# Tuning a minibinder for a RidA family protein

The target, a RidA family protein from Actinomycetes: MSSAVTLIRSSSLSDVAEYAYAASAAVGSRLIFLAGACPLNEDGTTAAVGDYAGQAAKAVENMRIALADAGASINDVISTRVLVASSKQKDLGTAWEVVRAAFGDHDVPSTLMGVTVLGYHDQLVEIEAVAAVLDS

The starting minibinder, 71 residues long: SRVKYLEIDGNSVFIFRLDDGSYVFYIFFKKNSYTYEYRSKEKAKKFDKEKMKELEKTAEKQLEEIKAANA

A model of the two together, with the target as the first chain:
Amino acid sequence: MSSAVTLIRSSSLSDVAEYAYAASAAVGSRLIFLAGACPLNEDGTTAAVGDYAGQAAKAVENMRIALADAGASINDVISTRVLVASSKQKDLGTAWEVVRAAFGDHDVPSTLMGVTVLGYHDQLVEIEAVAAVLDS
Amino acid sequence: SRVKYLEIDGNSVFIFRLDDGSYVFYIFFKKNSYTYEYRSKEKAKKFDKEKMKELEKTAEKQLEEIKAANA
Repeated sequence: MSSAVTLIRSSSLSDVAEYAYAASAAVGSRLIFLAGACPLNEDGTTAAVGDYAGQAAKAVENMRIALADAGASINDVISTRVLVASSKQKDLGTAWEVVRAAFGDHDVPSTLMGVTVLGYHDQLVEIEAVAAVLDS
Repeated sequence: SRVKYLEIDGNSVFIFRLDDGSYVFYIFFKKNSYTYEYRSKEKAKKFDKEKMKELEKTAEKQLEEIKAANA
């Protein structure tokens, strides 16, 4: 197994975090910077209008497709940022729980933040990701 | 956690427990890249092993209906 990504745990920081506090990429790895994954249908419309959980699920699956197109998978992700169009922590939590479930044991360093508005019509969730792979 | 993720025949499934204890399933059908939504009337206050077995069977049934509709 030639994983490029190493999750770095802390024995000093709070253990309530649902993510590793850091991750490192192996020397010689290829970095993949994904465009923010949006909950877009193939026709350009936003899926699951008004539904934070449904949009998070769609965004994750669009991210998986983008990763595969770049020769990577979700386990190659080294860092994420989850952007949620809301001022309510409940909505952030809803989107977060979906994203966290998709990543499983690969709990990468992550930022979760509320934003005023996202770029597509009806868009509530966006996921930025960086991945690292060893091509041999 | 009120979200569970699983994979059935290469299709991603998210099971989300709503505030009223009912469930919504988001099933990403790999063949056409479309996400299907199914809202279940089943209710529970938590995901335990017995409830998860029932929900997985529900997800499998819904996926079979999606496959049939797209055959």

The binder lays a β-sheet across two target helices. These offer a nonpolar patch (Ala53, Gly54, Ala57, Val60, Val98, Ala101, Ala102) bordered by charged residues, including Asp51, Lys58, Glu61, Lys90 and Glu97.

All structures and binding effects here are computed, not measured. Each mutant is made from, and compared with, the best design so far: the incumbent. Substitutions are always in the binder.

## Tyr5→Phe/Ser12→Glu/Phe14→Tyr/Tyr26→Lys

Q: How do these substitutions affect binding?

A: Predicted binding suffers badly, and the starting design stays. No reliable pose emerges. Possible causes include placing Glu12 beside the target's Glu61 and removing the Tyr5 and Tyr26 hydroxyls, which hydrogen-bond to target Arg64 and Asp51.

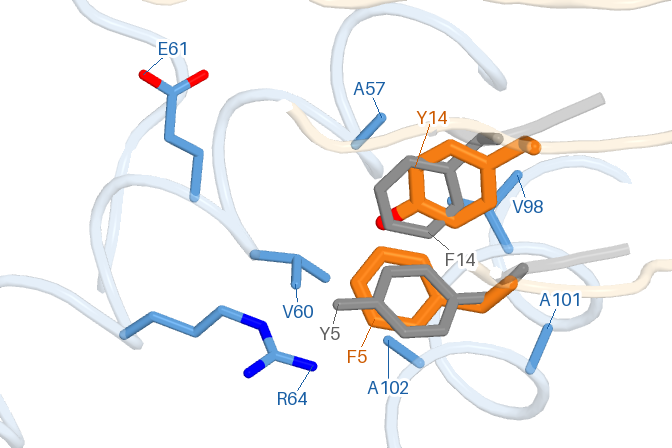
Phe14→Tyr and Tyr5→Phe near Val60, Arg64 and Ala102, with old side chains gray, new ones orange and target residues blue. Here and below, any dashes link polar atoms that lie close in one sampled model; the discussion ignores those that don't recur across predictions.

## Arg2→Asn/Phe16→Tyr

Q: What does this pair do to binding?

A: It enhances predicted binding and becomes the incumbent. Asn2 hydrogen-bonds to target Glu97 but gives up arginine's salt bridge there and its bond to Thr94. Tyr16 still rests on target Ala53 and Thr94, losing Val98. These contacts don't explain the gain.

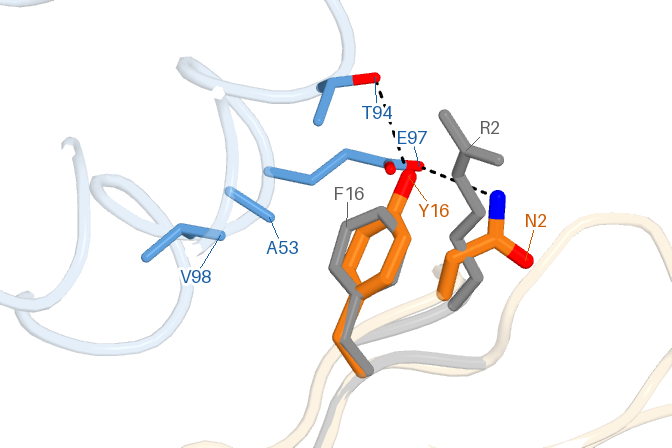
Phe16→Tyr and Arg2→Asn with target Ala53, Thr94, Glu97 and Val98.

## Lys4→Ser/Tyr5→Asp

Q: Does this mutant sacrifice binding strength?

A: Yes, predicted strength falls sharply, with no trustworthy pose, so it is discarded. Lys4 only grazes the target, whereas Tyr5 covers its Arg64, Ala101 and Ala102. Replacing that ring with a short, charged side chain is the likelier problem.

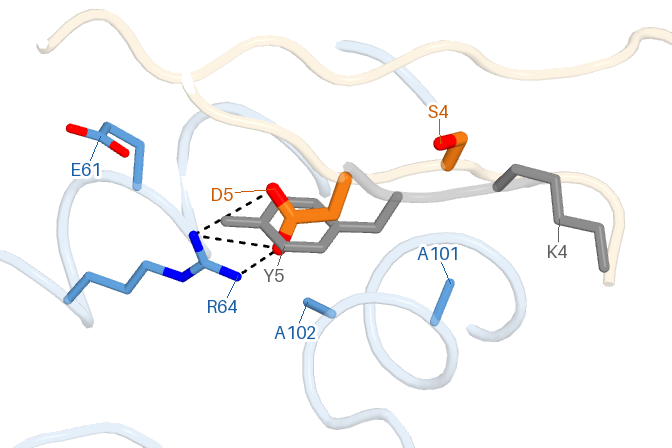
Tyr5→Asp and Lys4→Ser near target Arg64, Ala101 and Ala102.

## Phe29→Tyr

Q: Does binding drop with this added hydroxyl?

A: No, it climbs substantially in the model, making a new incumbent. Neither ring has a lasting target contact, so the effect is presumably indirect. Elsewhere, Phe28 gains target Ala57 and Lys58 and Tyr16 gains Val98, while some packing on Glu61 and the salt bridge to Lys90 disappear.

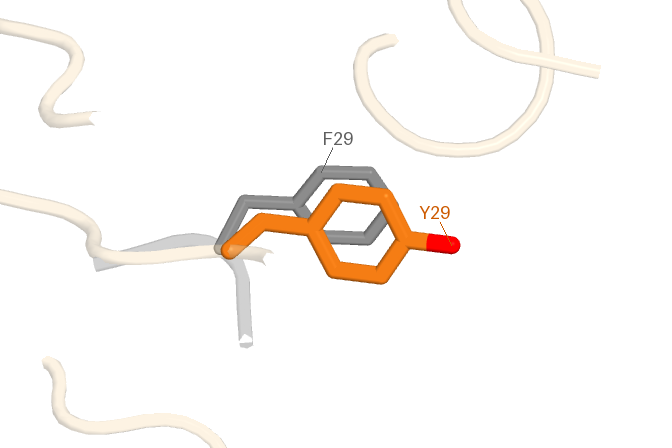
Phe29→Tyr, with no target residue close enough to draw.

## Val3→Ala/Tyr26→Phe/Phe28→Gln/Lys31→Ser

Q: Keep, cut, or indifferent?

A: Cut; predicted binding is far worse. Phe26 loses the hydrogen bond to target Asp51, Gln28 leaves Ala57 and Lys58, and Ala3 leaves Ala101. Ser31 trades a backbone bond with target Lys58 for a bond to Glu42. The two aromatic positions are plausible culprits, though neither is isolated.

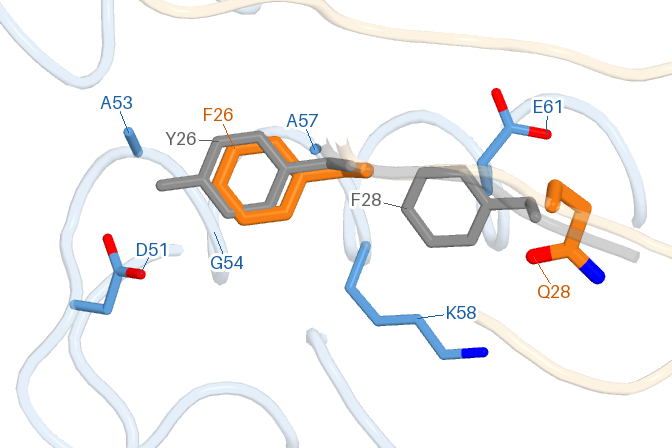
Tyr26→Phe and Phe28→Gln with target Asp51, Ala57, Lys58 and Glu61.

## Asn2→Arg/Phe28→Ile

Q: What is the effect on binding?

A: Predicted binding suffers, and the incumbent stands. Arg2 touches target Glu97 without asparagine's hydrogen bond. Ile28 keeps target Lys58 and Glu61 but misses Ala57, suggesting that a branched side chain covers this helix less well than a ring.

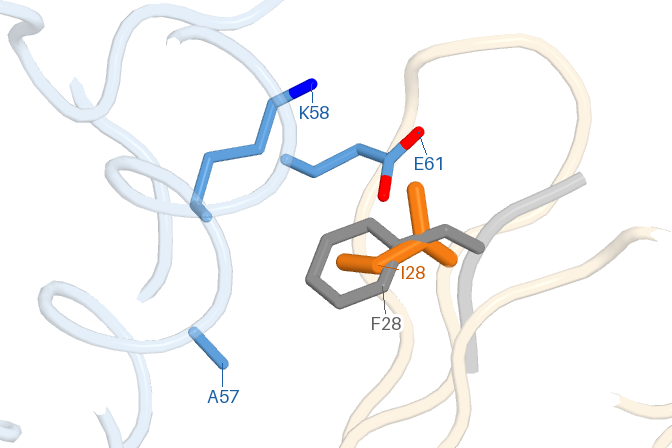
Phe28→Ile against target Ala57, Lys58 and Glu61.

## Ser12→Tyr/Tyr16→Trp/Tyr26→Gln/Phe28→Leu

Q: What do these four do to binding?

A: They severely impair predicted binding and are dropped. With no dependable pose, the cause is uncertain. Two rings covering target Ala57 vanish, while bulkier residues may crowd target Glu61 and Thr94.

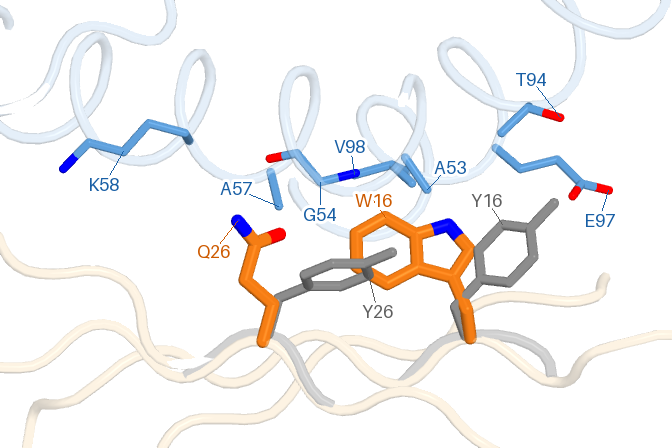
Tyr26→Gln and Tyr16→Trp, laid onto the earlier design's pose, near target Ala53, Ala57 and Thr94.

## Val3→Ala/Glu65→Lys

Q: Does this pair cost binding strength?

A: No, predicted strength improves, and both carry forward. Ala3 keeps target Glu97 and Val98 but loses Ala101, and Lys65 makes no stable target contact. Tyr16 gains a hydrogen bond to target Glu97, and Asp19 regains its salt bridge with Lys90. Either substitution might be behind this shift.

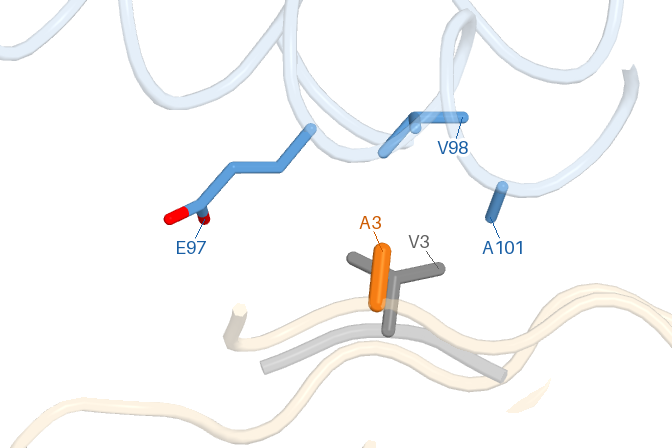
Val3→Ala beside target Glu97, Val98 and Ala101.

## Asp19→Glu

Q: Does binding drop with the longer acid?

A: No, predicted binding holds about steady, and Asp19 stays. Both acids pair with target Lys90, whose flexible side chain probably accommodates either length. Asn2 also gains a backbone bond to target Glu97.

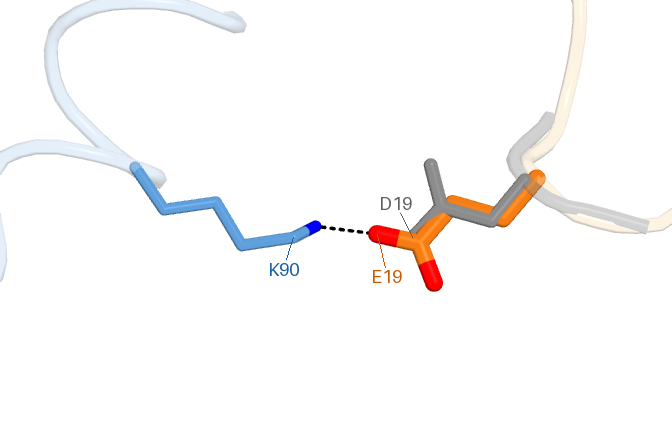
Asp19→Glu with target Lys90.

## Ser1→Ala/Ser12→Val/Tyr26→Phe/Lys31→Val

Q: What's the call on these four?

A: Cut; modelled binding worsens greatly, and no convincing pose remains. Ser1 hardly meets the target, but the others have polar partners there: Glu61 and Arg64 for Ser12, Asp51 for Tyr26, and Glu42 for Lys31. Stripping those polar groups together may leave little to orient the sheet.

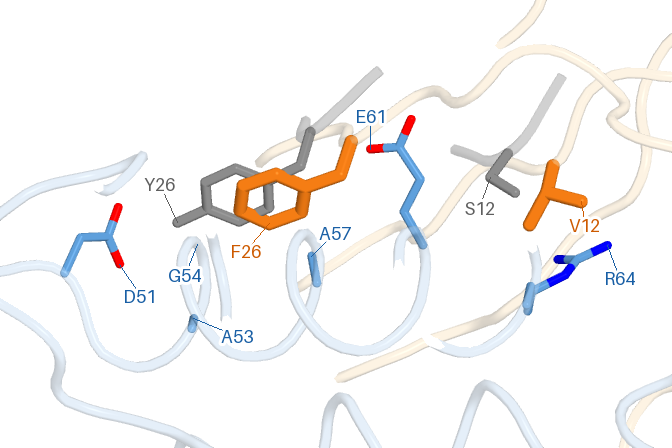
Tyr26→Phe and Ser12→Val near target Asp51, Glu61 and Arg64.

## Arg39→Lys

Q: How does binding respond?

A: Predicted binding is essentially unaltered, so Arg39 stays. The swap preserves charge at a loop position with no persistent target contact.

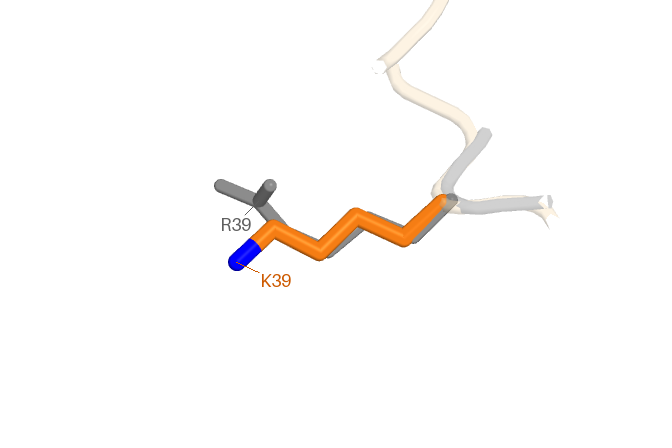
Arg39→Lys, with no target residue near enough to show.

## Tyr5→Ile/Phe14→Ile

Q: What do two isoleucines do to binding?

A: They impair predicted binding and are not kept. Ile5 retains target Ala102 but loses Ala101. Ile14 retains target Ala57 and Val98 but loses Val60 and Ala102. Being nonpolar seems insufficient here, since the rings reach further across both helices.

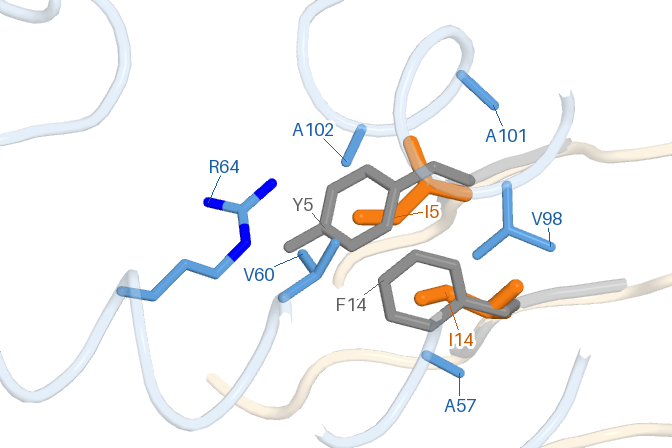
Phe14→Ile and Tyr5→Ile over target Ala57, Val60, Val98, Ala101 and Ala102.

## Phe28→Asp/Lys31→Phe

Q: Is binding strength sacrificed?

A: Yes, heavily by prediction, so the incumbent remains. Asp28 forms a salt bridge with target Lys58, but loses Ala57 and sits near Glu61, a like charge. Phe31 reaches target Ile65 and bonds to Lys58 through its backbone, yet forfeits the Glu42 salt bridge. The new contacts apparently cannot offset the repulsion and losses.

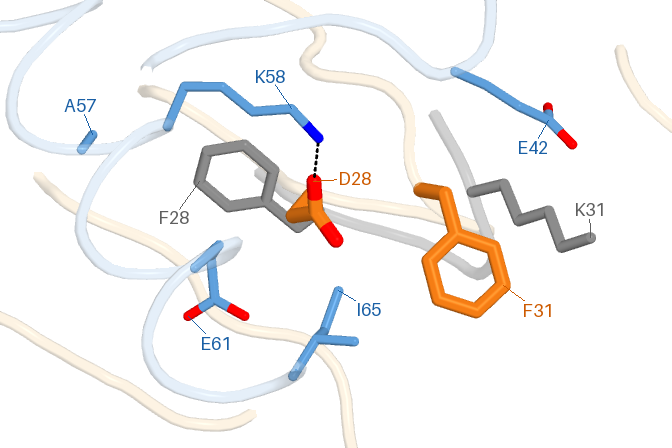
Phe28→Asp and Lys31→Phe with target Glu42, Lys58, Glu61 and Ile65.

## Lys4→Ala/Ser33→Met/Glu56→Arg/Lys61→Glu

Q: Does binding drop in this mutant?

A: No, predicted binding climbs, and this becomes the incumbent. Where Ser33 brushes target Asn41, Met33 lightly touches Ala47, Ala48, Gly54 and Lys58. Ala4, like lysine, only skims target Ala101, and binder helix positions 56 and 61 make no regular contact. Target Glu97 gains a backbone bond with Asn2 and loses its bond with Tyr16. No single substitution can take the credit.

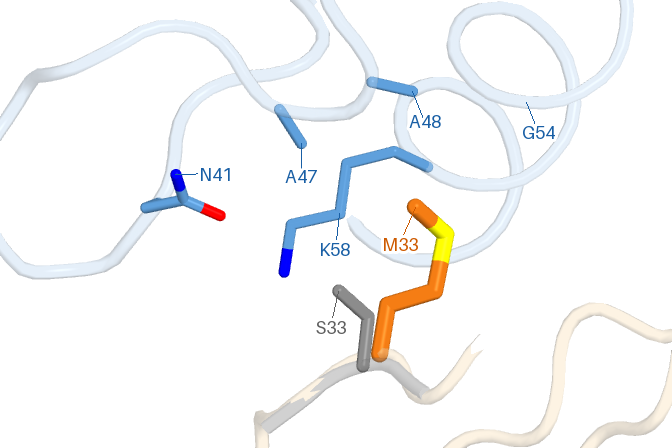
Ser33→Met near target Asn41, Ala47, Ala48, Gly54 and Lys58.

## Asp19→Glu/Ala44→Ser

Q: Keep this pair, cut it, or shrug?

A: Shrug; predicted binding is flat, and the incumbent stays. Glu19 preserves the salt bridge with target Lys90 and adds some packing against it. Loop position 44 has no sustained target contact.

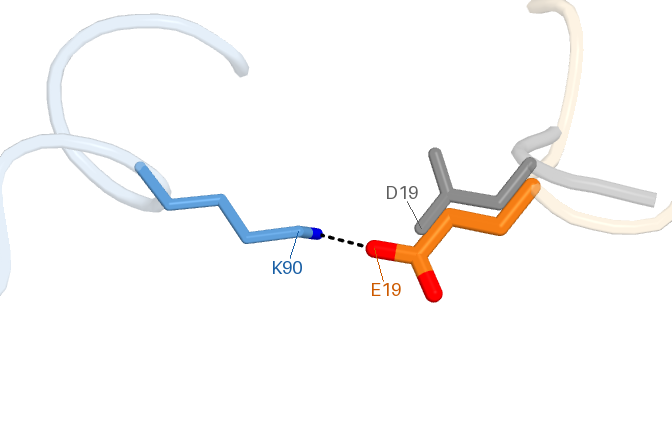
Asp19→Glu beside target Lys90.

## Asp19→Glu/Lys51→Leu

Q: How is binding affected?

A: Computed binding is about the same, so neither is adopted. The salt bridge with target Lys90 survives again, and Leu51, in the binder's helix, engages the target no more than lysine does.

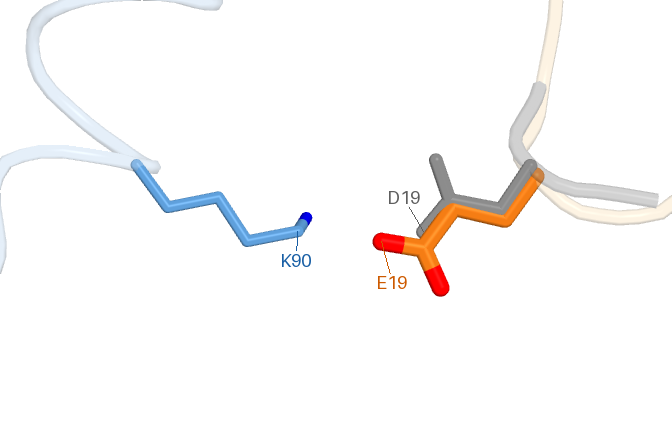
Asp19→Glu and target Lys90.

## Asn2→Ser/Ala3→Gly

Q: What does trimming these residues do to binding?

A: It leaves predicted binding roughly unchanged, and the incumbent holds. Ser2 keeps the backbone hydrogen bond to target Glu97 and packs against it. Gly3 loses alanine's packing on target Glu97 and Val98, and Phe14 slips off Ala102. Side-chain bulk seems dispensable at this end of the strand.

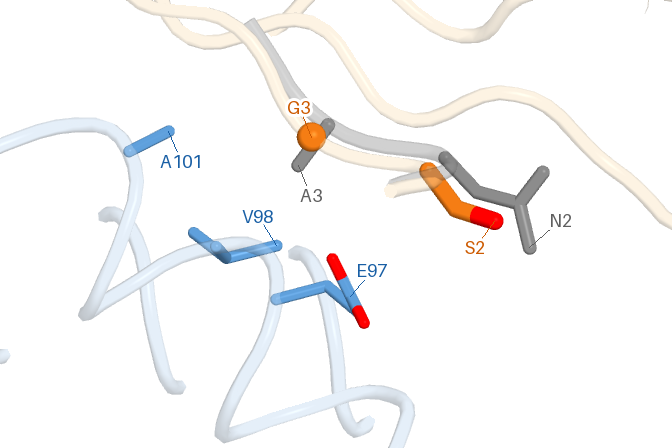
Ala3→Gly and Asn2→Ser near target Glu97, Val98 and Ala101.

## Asn32→Lys

Q: Does the added charge sacrifice binding strength?

A: No, predicted strength is preserved, and Asn32 stays. Neither residue contacts the target consistently, so the charge probably has little to act on.

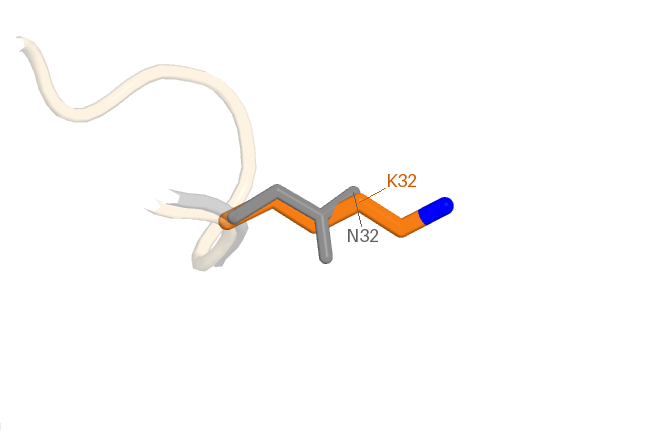
Asn32→Lys, with no target residue close enough to appear.

## What this target wants

The best design overall: SNAAYLEIDGNSVFIYRLDDGSYVFYIFYKKNMYTYEYRSKEKAKKFDKEKMKELRKTAEEQLEKIKAANA

It carries Arg2→Asn/Val3→Ala/Lys4→Ala/Phe16→Tyr/Phe29→Tyr/Ser33→Met/Glu56→Arg/Lys61→Glu/Glu65→Lys. It is predicted to bind far better than the start, through a confidently modelled interface.

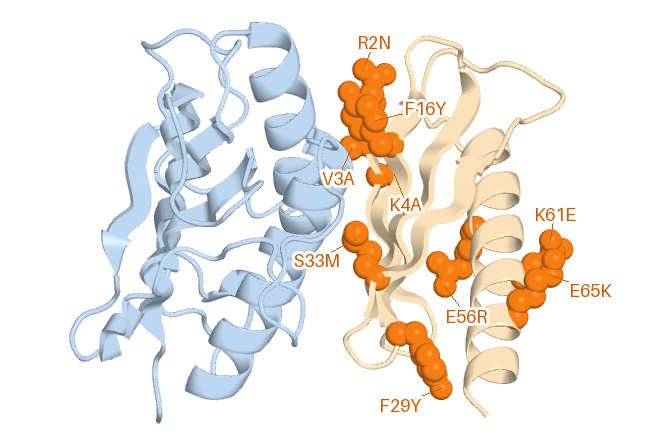
The final complex, with the target pale blue, the binder pale orange and side chains that differ from the start as orange spheres.

The predictions favor aromatic rings spread over the target's two helices. Binder Tyr5 covers Ala101 and Ala102, Phe14 spans Ala57, Val60, Val98 and Ala102, and Tyr16 rests on Ala53 and Thr94. Binder Tyr26 covers Ala53, Gly54 and Ala57 while hydrogen-bonding to Asp51, and Phe28 lies across Ala57, Lys58 and Glu61.

Around these rings, they favor matched polar partners: binder Ser12 for target Glu61, Lys31 for Glu42, either acid at 19 for Lys90, and a backbone bond from position 2 to Glu97. Small residues suffice at binder positions 2 and 3. Tyr29, the one substitution that brings a large predicted gain alone, is worth keeping despite having no steady target contact.

The predictions argue against replacing the rings at binder positions 5, 14, 26 and 28 with smaller or charged residues, removing the Tyr26 hydroxyl, or placing an acid near target Glu61. Each of those changes comes bundled with others, so their individual costs remain inferences.